Mutating a minibinder against a TrmH family RNA methyltransferase

The target is a TrmH family RNA methyltransferase from Bacteria candidate phyla.

Target sequence, possibly a single domain of the protein: MKSAVLLPDIRSGWNVGSFFRTADSLGIDQIFLSGFTPKPPHKEISKTALDADIFVPWSYFNNSIECATLLKERGYSLVAMELTDDAISLEKFTFPKNACLVMGNEITGVSKEMLELCDSVVFIPMKGGKQSMNVSIAGSLGMWEMVKSVKI

Starting minibinder, 70 residues: VPGESERERRVRLHFERRERRRAYLREAERKAPGMDPETRAEWRLAVAVYLASPDVEGADRAFVAFLARN

All structures and outcomes here reflect how a computational model sees the interface, and none is a laboratory measurement.

The first variant makes R21N/A48Q in the starting design, our initial reference (the best design so far, on which each variant is built and against which it is judged). Binder R21, on helix 1, hydrogen bonds to target S25 near the target's own R21, while binder A48, on helix 2, rests against target L141. The modelled interaction gets much weaker, and the binder can no longer be placed reliably. Asparagine may be too short to reach S25, or glutamine too large for the space beside L141.

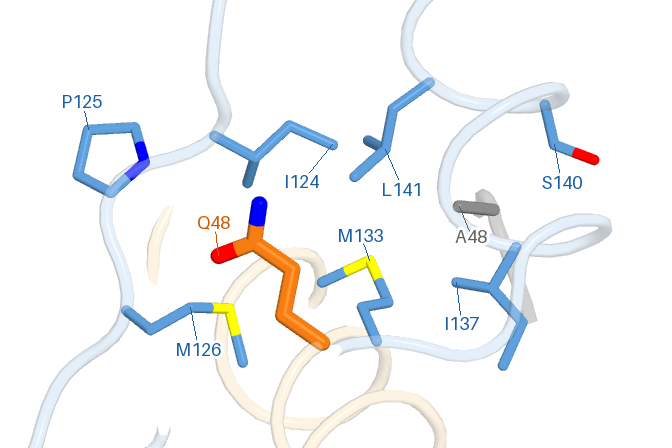
A48Q overlaid on the reference pose, with the old side chain in gray, the new one in orange, and target residues including I137, S140 and L141 in blue. Throughout, dashed lines are the polar contacts of just the one model drawn; the discussion ignores those that don't recur across predictions.

P54G/V56S changes a loop proline that only grazes target R21 and T48, along with a helix 3 valine that lies against target R21 and L50. This variant underperforms in silico and has no dependable bound position. Glycine may loosen the loop, and serine gives up a nonpolar contact, but their effects cannot be separated.

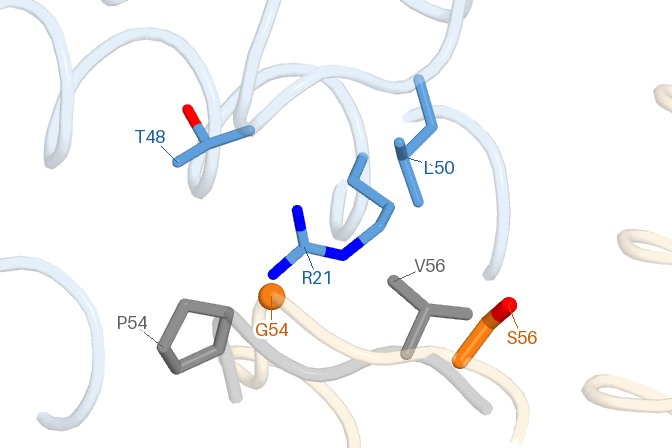
P54G and V56S with target R21, T48 and L50.

E38K/L51A alters helix 2. Binder E38 forms a salt bridge with target K127. Binder L51 nestles against target T22 and S140 and makes backbone hydrogen bonds with target R21 and T22. By the model, the variant is far less likely to bind, and its placement is uncertain. Lysine would face another positive charge, while alanine would leave much of the leucine's space empty. Either could account for the loss.

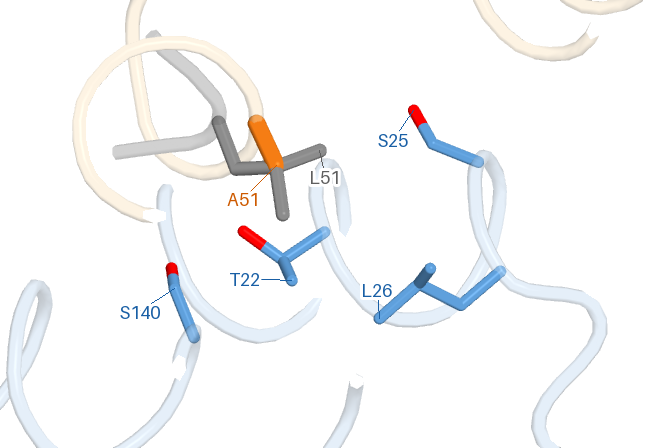
L51A overlaid on the reference pose, beside target T22, S25, L26 and S140.

In R22H/E38R, the binder arginine that hydrogen bonds to the backbone of target D24 and S25 changes together with the partner of target K127. The pair is predicted to diminish binding. No trustworthy arrangement emerges, though histidine plausibly lacks the reach of arginine, and a positive residue at 38 could repel K127.

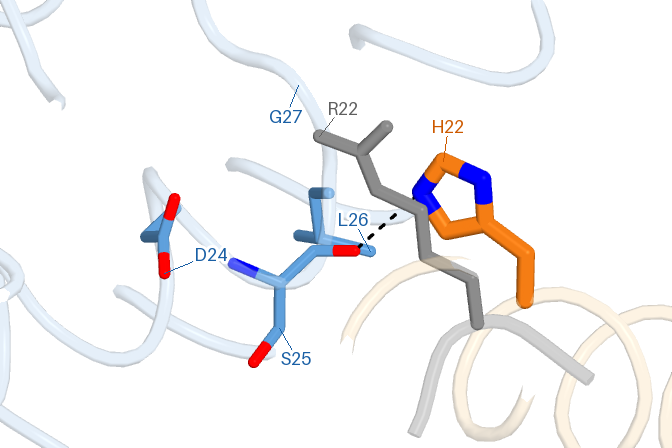
R22H next to target D24, S25, L26 and G27.

R22W/E38W puts tryptophan in place of the same hydrogen bond donor and the same salt-bridging glutamate. The result is expected to be a weaker binder, again without a well-defined complex. Large aromatic surfaces apparently do not make up for the polar contacts at one or both positions.

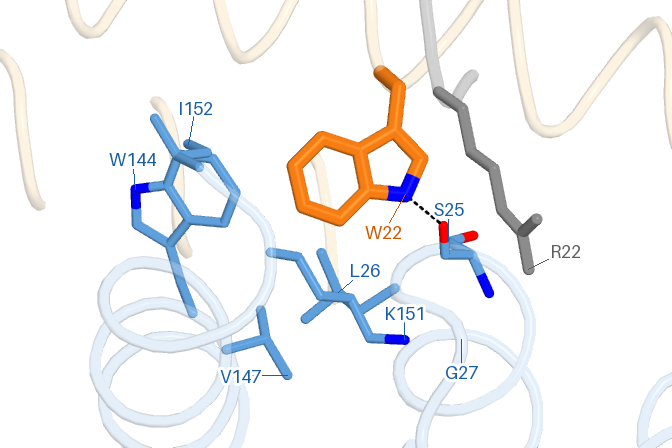
R22W among target residues including S25, L26, W144 and V147.

V64N mutates a helix 3 residue that has no consistent contact with the target. It underperforms badly in silico, leaving the binding geometry unresolved. Interface contacts do not explain this. One possibility is that the valine supports the binder's own fold, which asparagine, a polar residue and a poor helix former, would disturb.

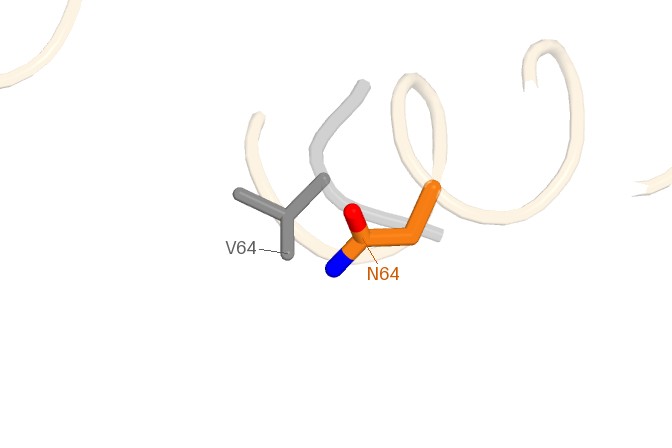
V64N on the binder, with no target residue near enough to be drawn.

H14F replaces a helix 1 histidine that hydrogen bonds to target D24 and leans on target A52 and F55. The modelled interaction gets much stronger. Phenylalanine gives up the hydrogen bond but fits against target D24, D51, A52 and F55. Elsewhere, binder R10, R17 and L25 gain packing with target D51, L50 and W144, respectively, while binder R44 leaves W144 and binder A52 loses a backbone hydrogen bond to target S18. Despite its acidic neighbors, this site seems to reward a well-fitted nonpolar ring more than a hydrogen bond. H14F is carried forward in the new reference.

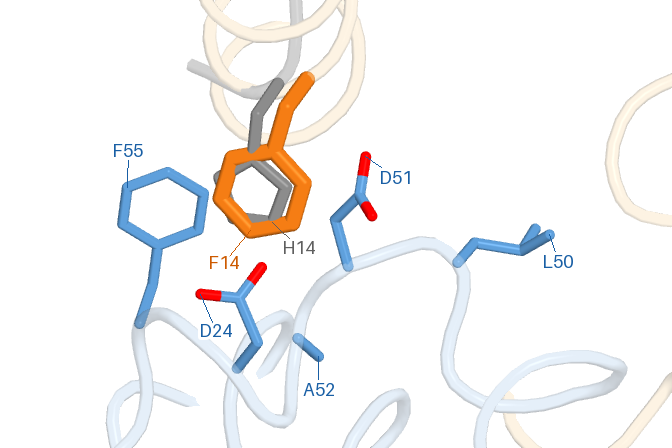
H14F with target D24, L50, D51, A52 and F55.

A48G removes the binder methyl group that now touches target S140 and L141. The model makes this variant less likely to bind. Glycine only skims target I137, S140 and L141. Binder A52 regains its bond to target S18, but binder R17 loses its packing with target L50, and binder L25 with target S25 and W144. The methyl probably fills a small space and helps keep helix 2 firm.

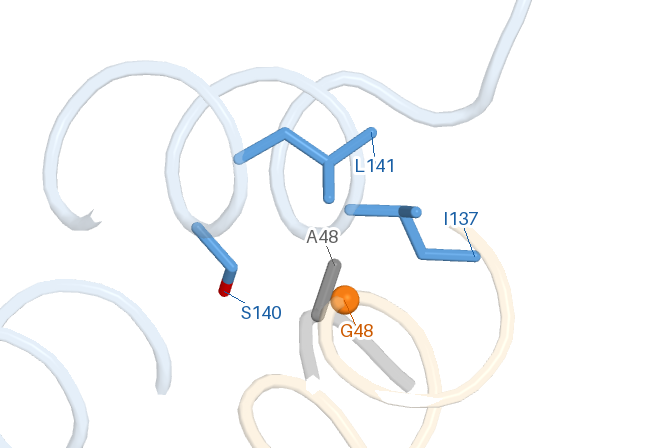
A48G facing target I137, S140 and L141.

F14Y/P54V adds a hydroxyl to the ring lying on target D24, D51, A52 and F55, and replaces the loop proline that brushes target R21. Predicted binding drops sharply. Binder Y14 hydrogen bonds to D24, V54 meets target T48, and binder E29 gains contact with target K148. However, binder R17 loses its hydrogen bond and packing with target L50, and binder A48 parts from target S140. The hydroxyl may reseat the ring, or the loop may need its proline. New contacts alone do not guarantee a better design.

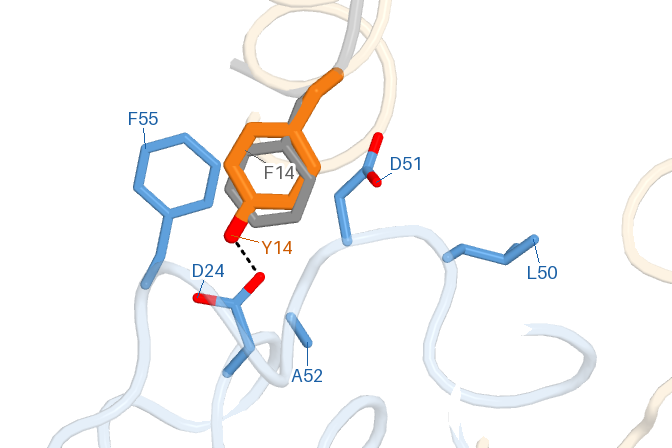
F14Y surrounded by target D24, L50, D51, A52 and F55.

A32E/P33A changes two helix 1 residues, neither in steady contact with the target. The variant outperforms the reference by a wide margin in silico. Binder E32 hydrogen bonds to target W144 and lies against target K148 in a salt bridge, despite the nearby negative charge of target E145. Binder E29 also gains contact with K148, while binder R17 loses its packing with target L50. The glutamate seems to extend the interface, and A33, still away from the target, may help by making the helix more regular. Both mutations join H14F in the reference, with neither given sole credit.

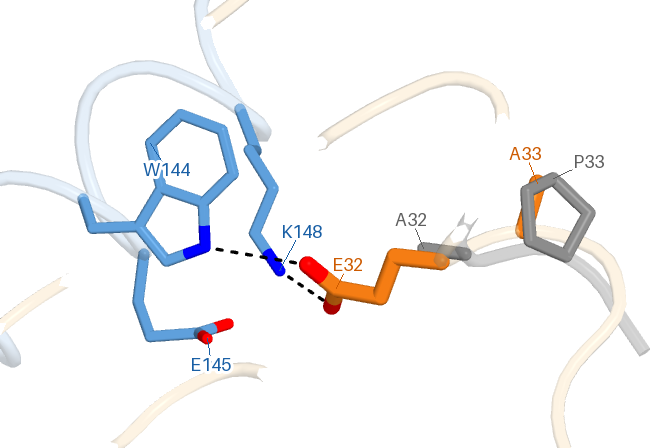
A32E and P33A with target W144, E145 and K148.

V11L/L25A enlarges the binder residue beside target F55 and shrinks the one touching target S25 and W144. A much weaker binder is expected, and the model settles on no clear complex. Leucine may crowd F55, or alanine may leave a gap between helix 1 and W144.

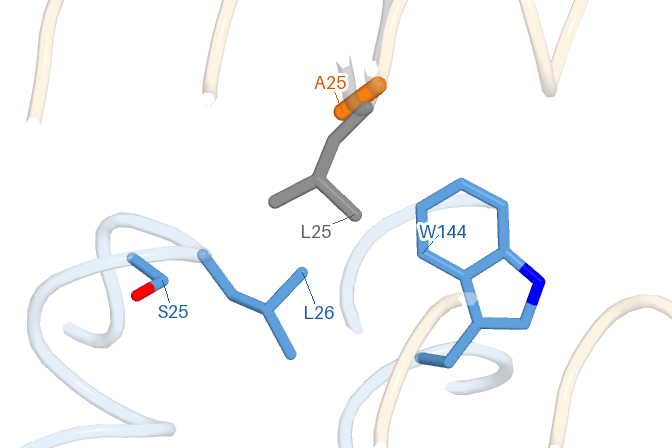
L25A overlaid on the reference pose, near target S25, L26 and W144.

L51N swaps a leucine for a polar residue of broadly similar shape. In the reference, this leucine sits among target T22, L26 and S140, with a backbone hydrogen bond to T22. The mutation is predicted to diminish binding greatly, and the new contacts cannot be assigned with confidence. Together with the earlier variant containing L51A, this suggests that the site needs hydrophobic bulk.

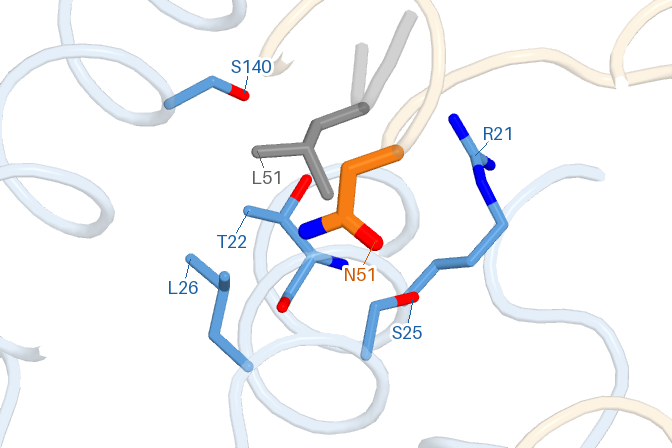
L51N overlaid on the reference pose, with target R21, T22, S25, L26 and S140.

A48F places a ring where the binder's alanine meets target S140 and L141. The modelled interaction becomes far weaker. Phenylalanine contacts target I137 and S140, and salt bridges appear from binder R22 to target D24 and from binder R44 to target E91. Yet binder L51 loses its backbone bond to target T22, and binder R44 and A52 lose packing with target E145 and S136, respectively. The ring probably nudges helix 2 out of place. Given the glycine and glutamine variants too, alanine looks well sized for this spot.

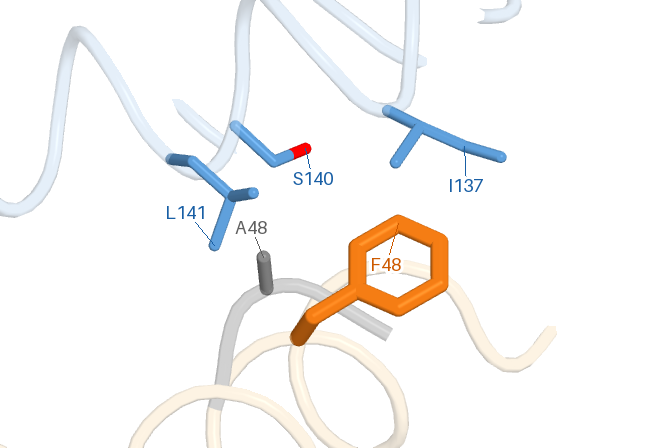
A48F beside target I137, S140 and L141.

E32F exchanges the glutamate that bonds with target W144 and K148 for an aromatic residue. This design is much less likely to bind, by the model. Phenylalanine touches W144 but offers neither the hydrogen bond nor the salt bridge. Binder L25 and E29 also lose contact with W144, and binder V11 with target F55. The glutamate's polar interactions therefore seem valuable, although the ring could be disruptive in its own right.

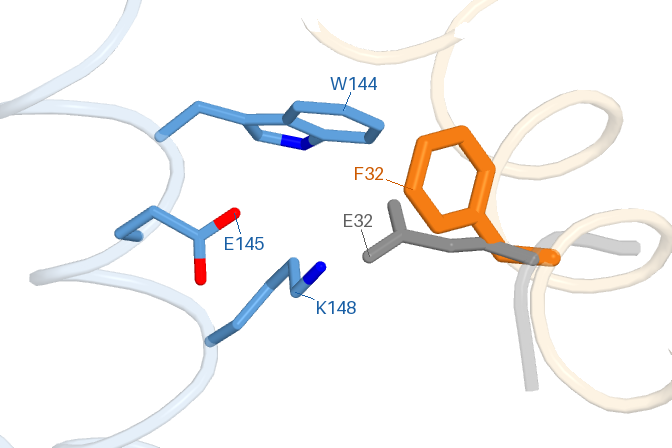
E32F near target W144, E145 and K148.

R10E/V56M reverses the charge of the binder residue paired with target D51 and lengthens the one against target R21 and L50. Predicted binding is essentially unchanged, so the reference stays. Binder E10 has no lasting target contact, while M56 keeps the valine's partners. The salt bridge may contribute little and position 56 may accept different nonpolar residues, unless the two mutations offset each other.

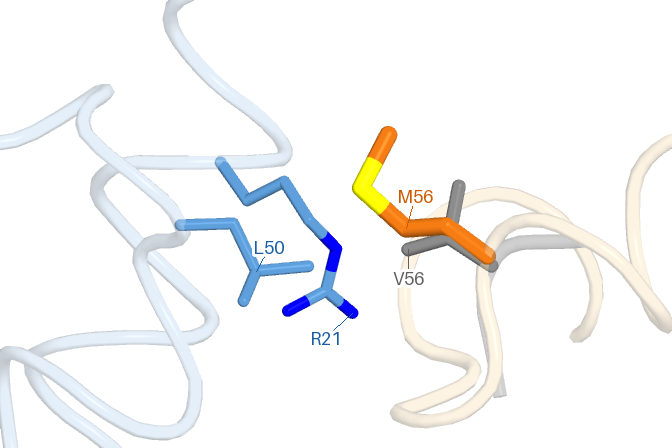
V56M with target R21 and L50.

R18K keeps the positive charge of a helix 1 arginine that lies against target D24 and forms a salt bridge with it. In silico, the variant falls far short of the reference. Lysine retains both interactions, and the only contact lost is between binder V11 and target F55, which hardly explains so large an effect. Arginine's flat, branched tip may hold D24 in a geometry that lysine cannot match.

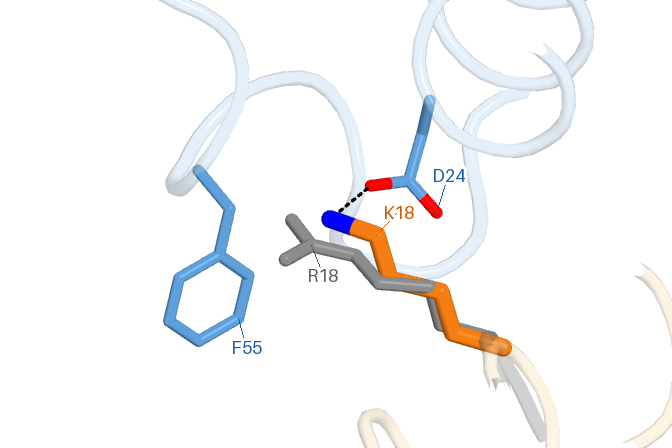
R18K alongside target D24 and F55.

F14Y/R18H changes both the ring resting on target D24, D51, A52 and F55 and the arginine paired with D24. The variant is expected to be a far weaker binder. Both new residues hydrogen bond to D24, but the salt bridge is gone and the ring leaves target A52. Binder V11 also loses target F55, and binder R22 its bond to the D24 backbone. Neutral hydrogen bonds seem a poor trade for the earlier charge pairing and fit, though each mutation's share is unknown.

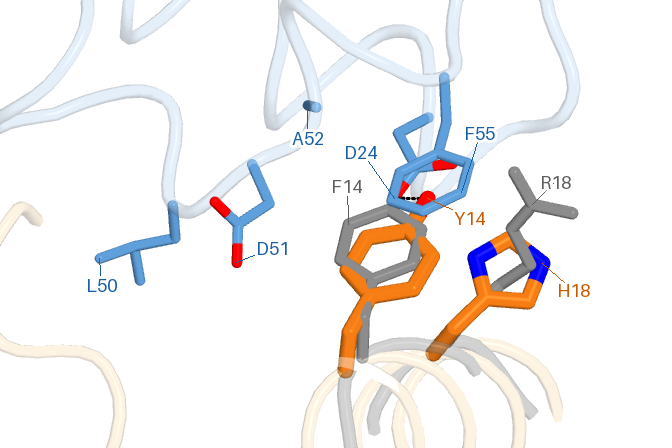
F14Y and R18H with target D24, L50, D51, A52 and F55.

R21Q neutralizes the binder arginine that hydrogen bonds to target S25 close to the positively charged target R21. The modelled interaction weakens. Glutamine keeps the hydrogen bond and removes the pairing of like charges, so the contacts give no clear reason. Arginine's length or charge may help in some other way, which would also fit the variant containing R21N.

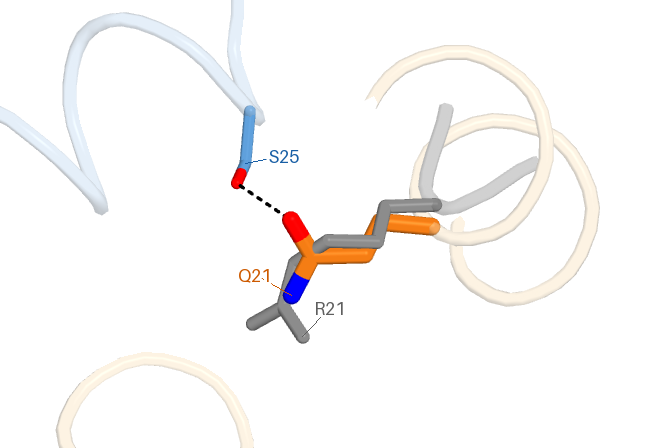
R21Q next to target S25.

V47E introduces a charge at a helix 2 valine that presses against target W144. It is predicted to diminish binding severely, with no reliable placement of the binder. The likely cost is burying a carboxylate against the tryptophan ring, where a nonpolar group had been.

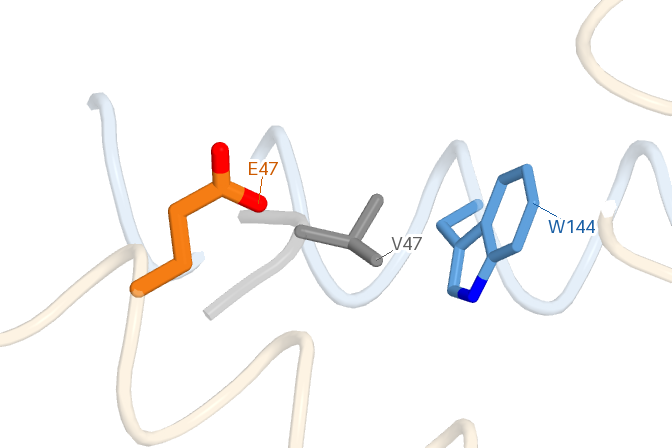
V47E overlaid on the reference pose, beside target W144.

The best design overall carries H14F/A32E/P33A. It far outperforms the starting design in silico, and its interface is predicted with confidence.

Its sequence is: VPGESERERRVRLFFERRERRRAYLREAERKEAGMDPETRAEWRLAVAVYLASPDVEGADRAFVAFLARN

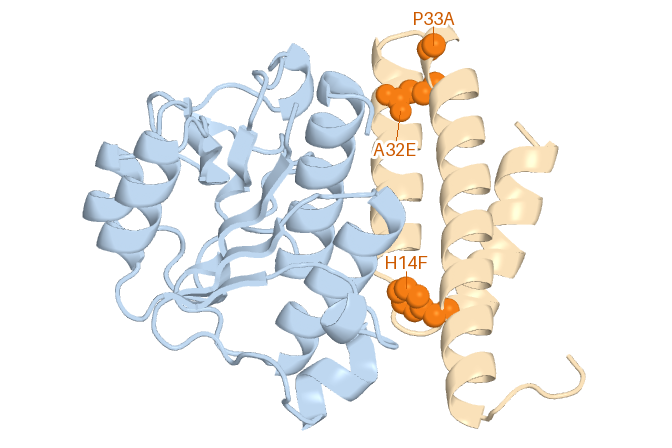
The whole final complex, with the target in pale blue, the binder in pale orange, and the side chains changed by H14F/A32E/P33A as orange spheres.

The predictions favor a binder whose helix 1 spans the target from F55 to W144 and K148. At one end, they prefer phenylalanine at binder position 14, with binder V11 and F15 also covering target F55. In the middle, they favor arginines at 18, 21 and 22 facing target D24 and S25, with the clearest evidence at 18, where even lysine is a poor substitute. At the other end, they favor glutamate at 32 reaching target W144 and K148, accompanied by alanine at 33.

The nonpolar contacts appear to need a close fit: binder L25 and V47 against target W144, a small alanine at 48 against target S140 and L141, and leucine at 51 among target T22, L26 and S140. Binder positions 10 and 56 seem more tolerant, at least of glutamate and methionine together. The predictions argue against polar or charged replacements at 47 and 51, shrinking or enlarging 48, phenylalanine at 32 and glutamine at 21, and tyrosine at 14 fares poorly in both combinations tried. They also favor keeping binder V64, which seems to matter without steadily touching the target.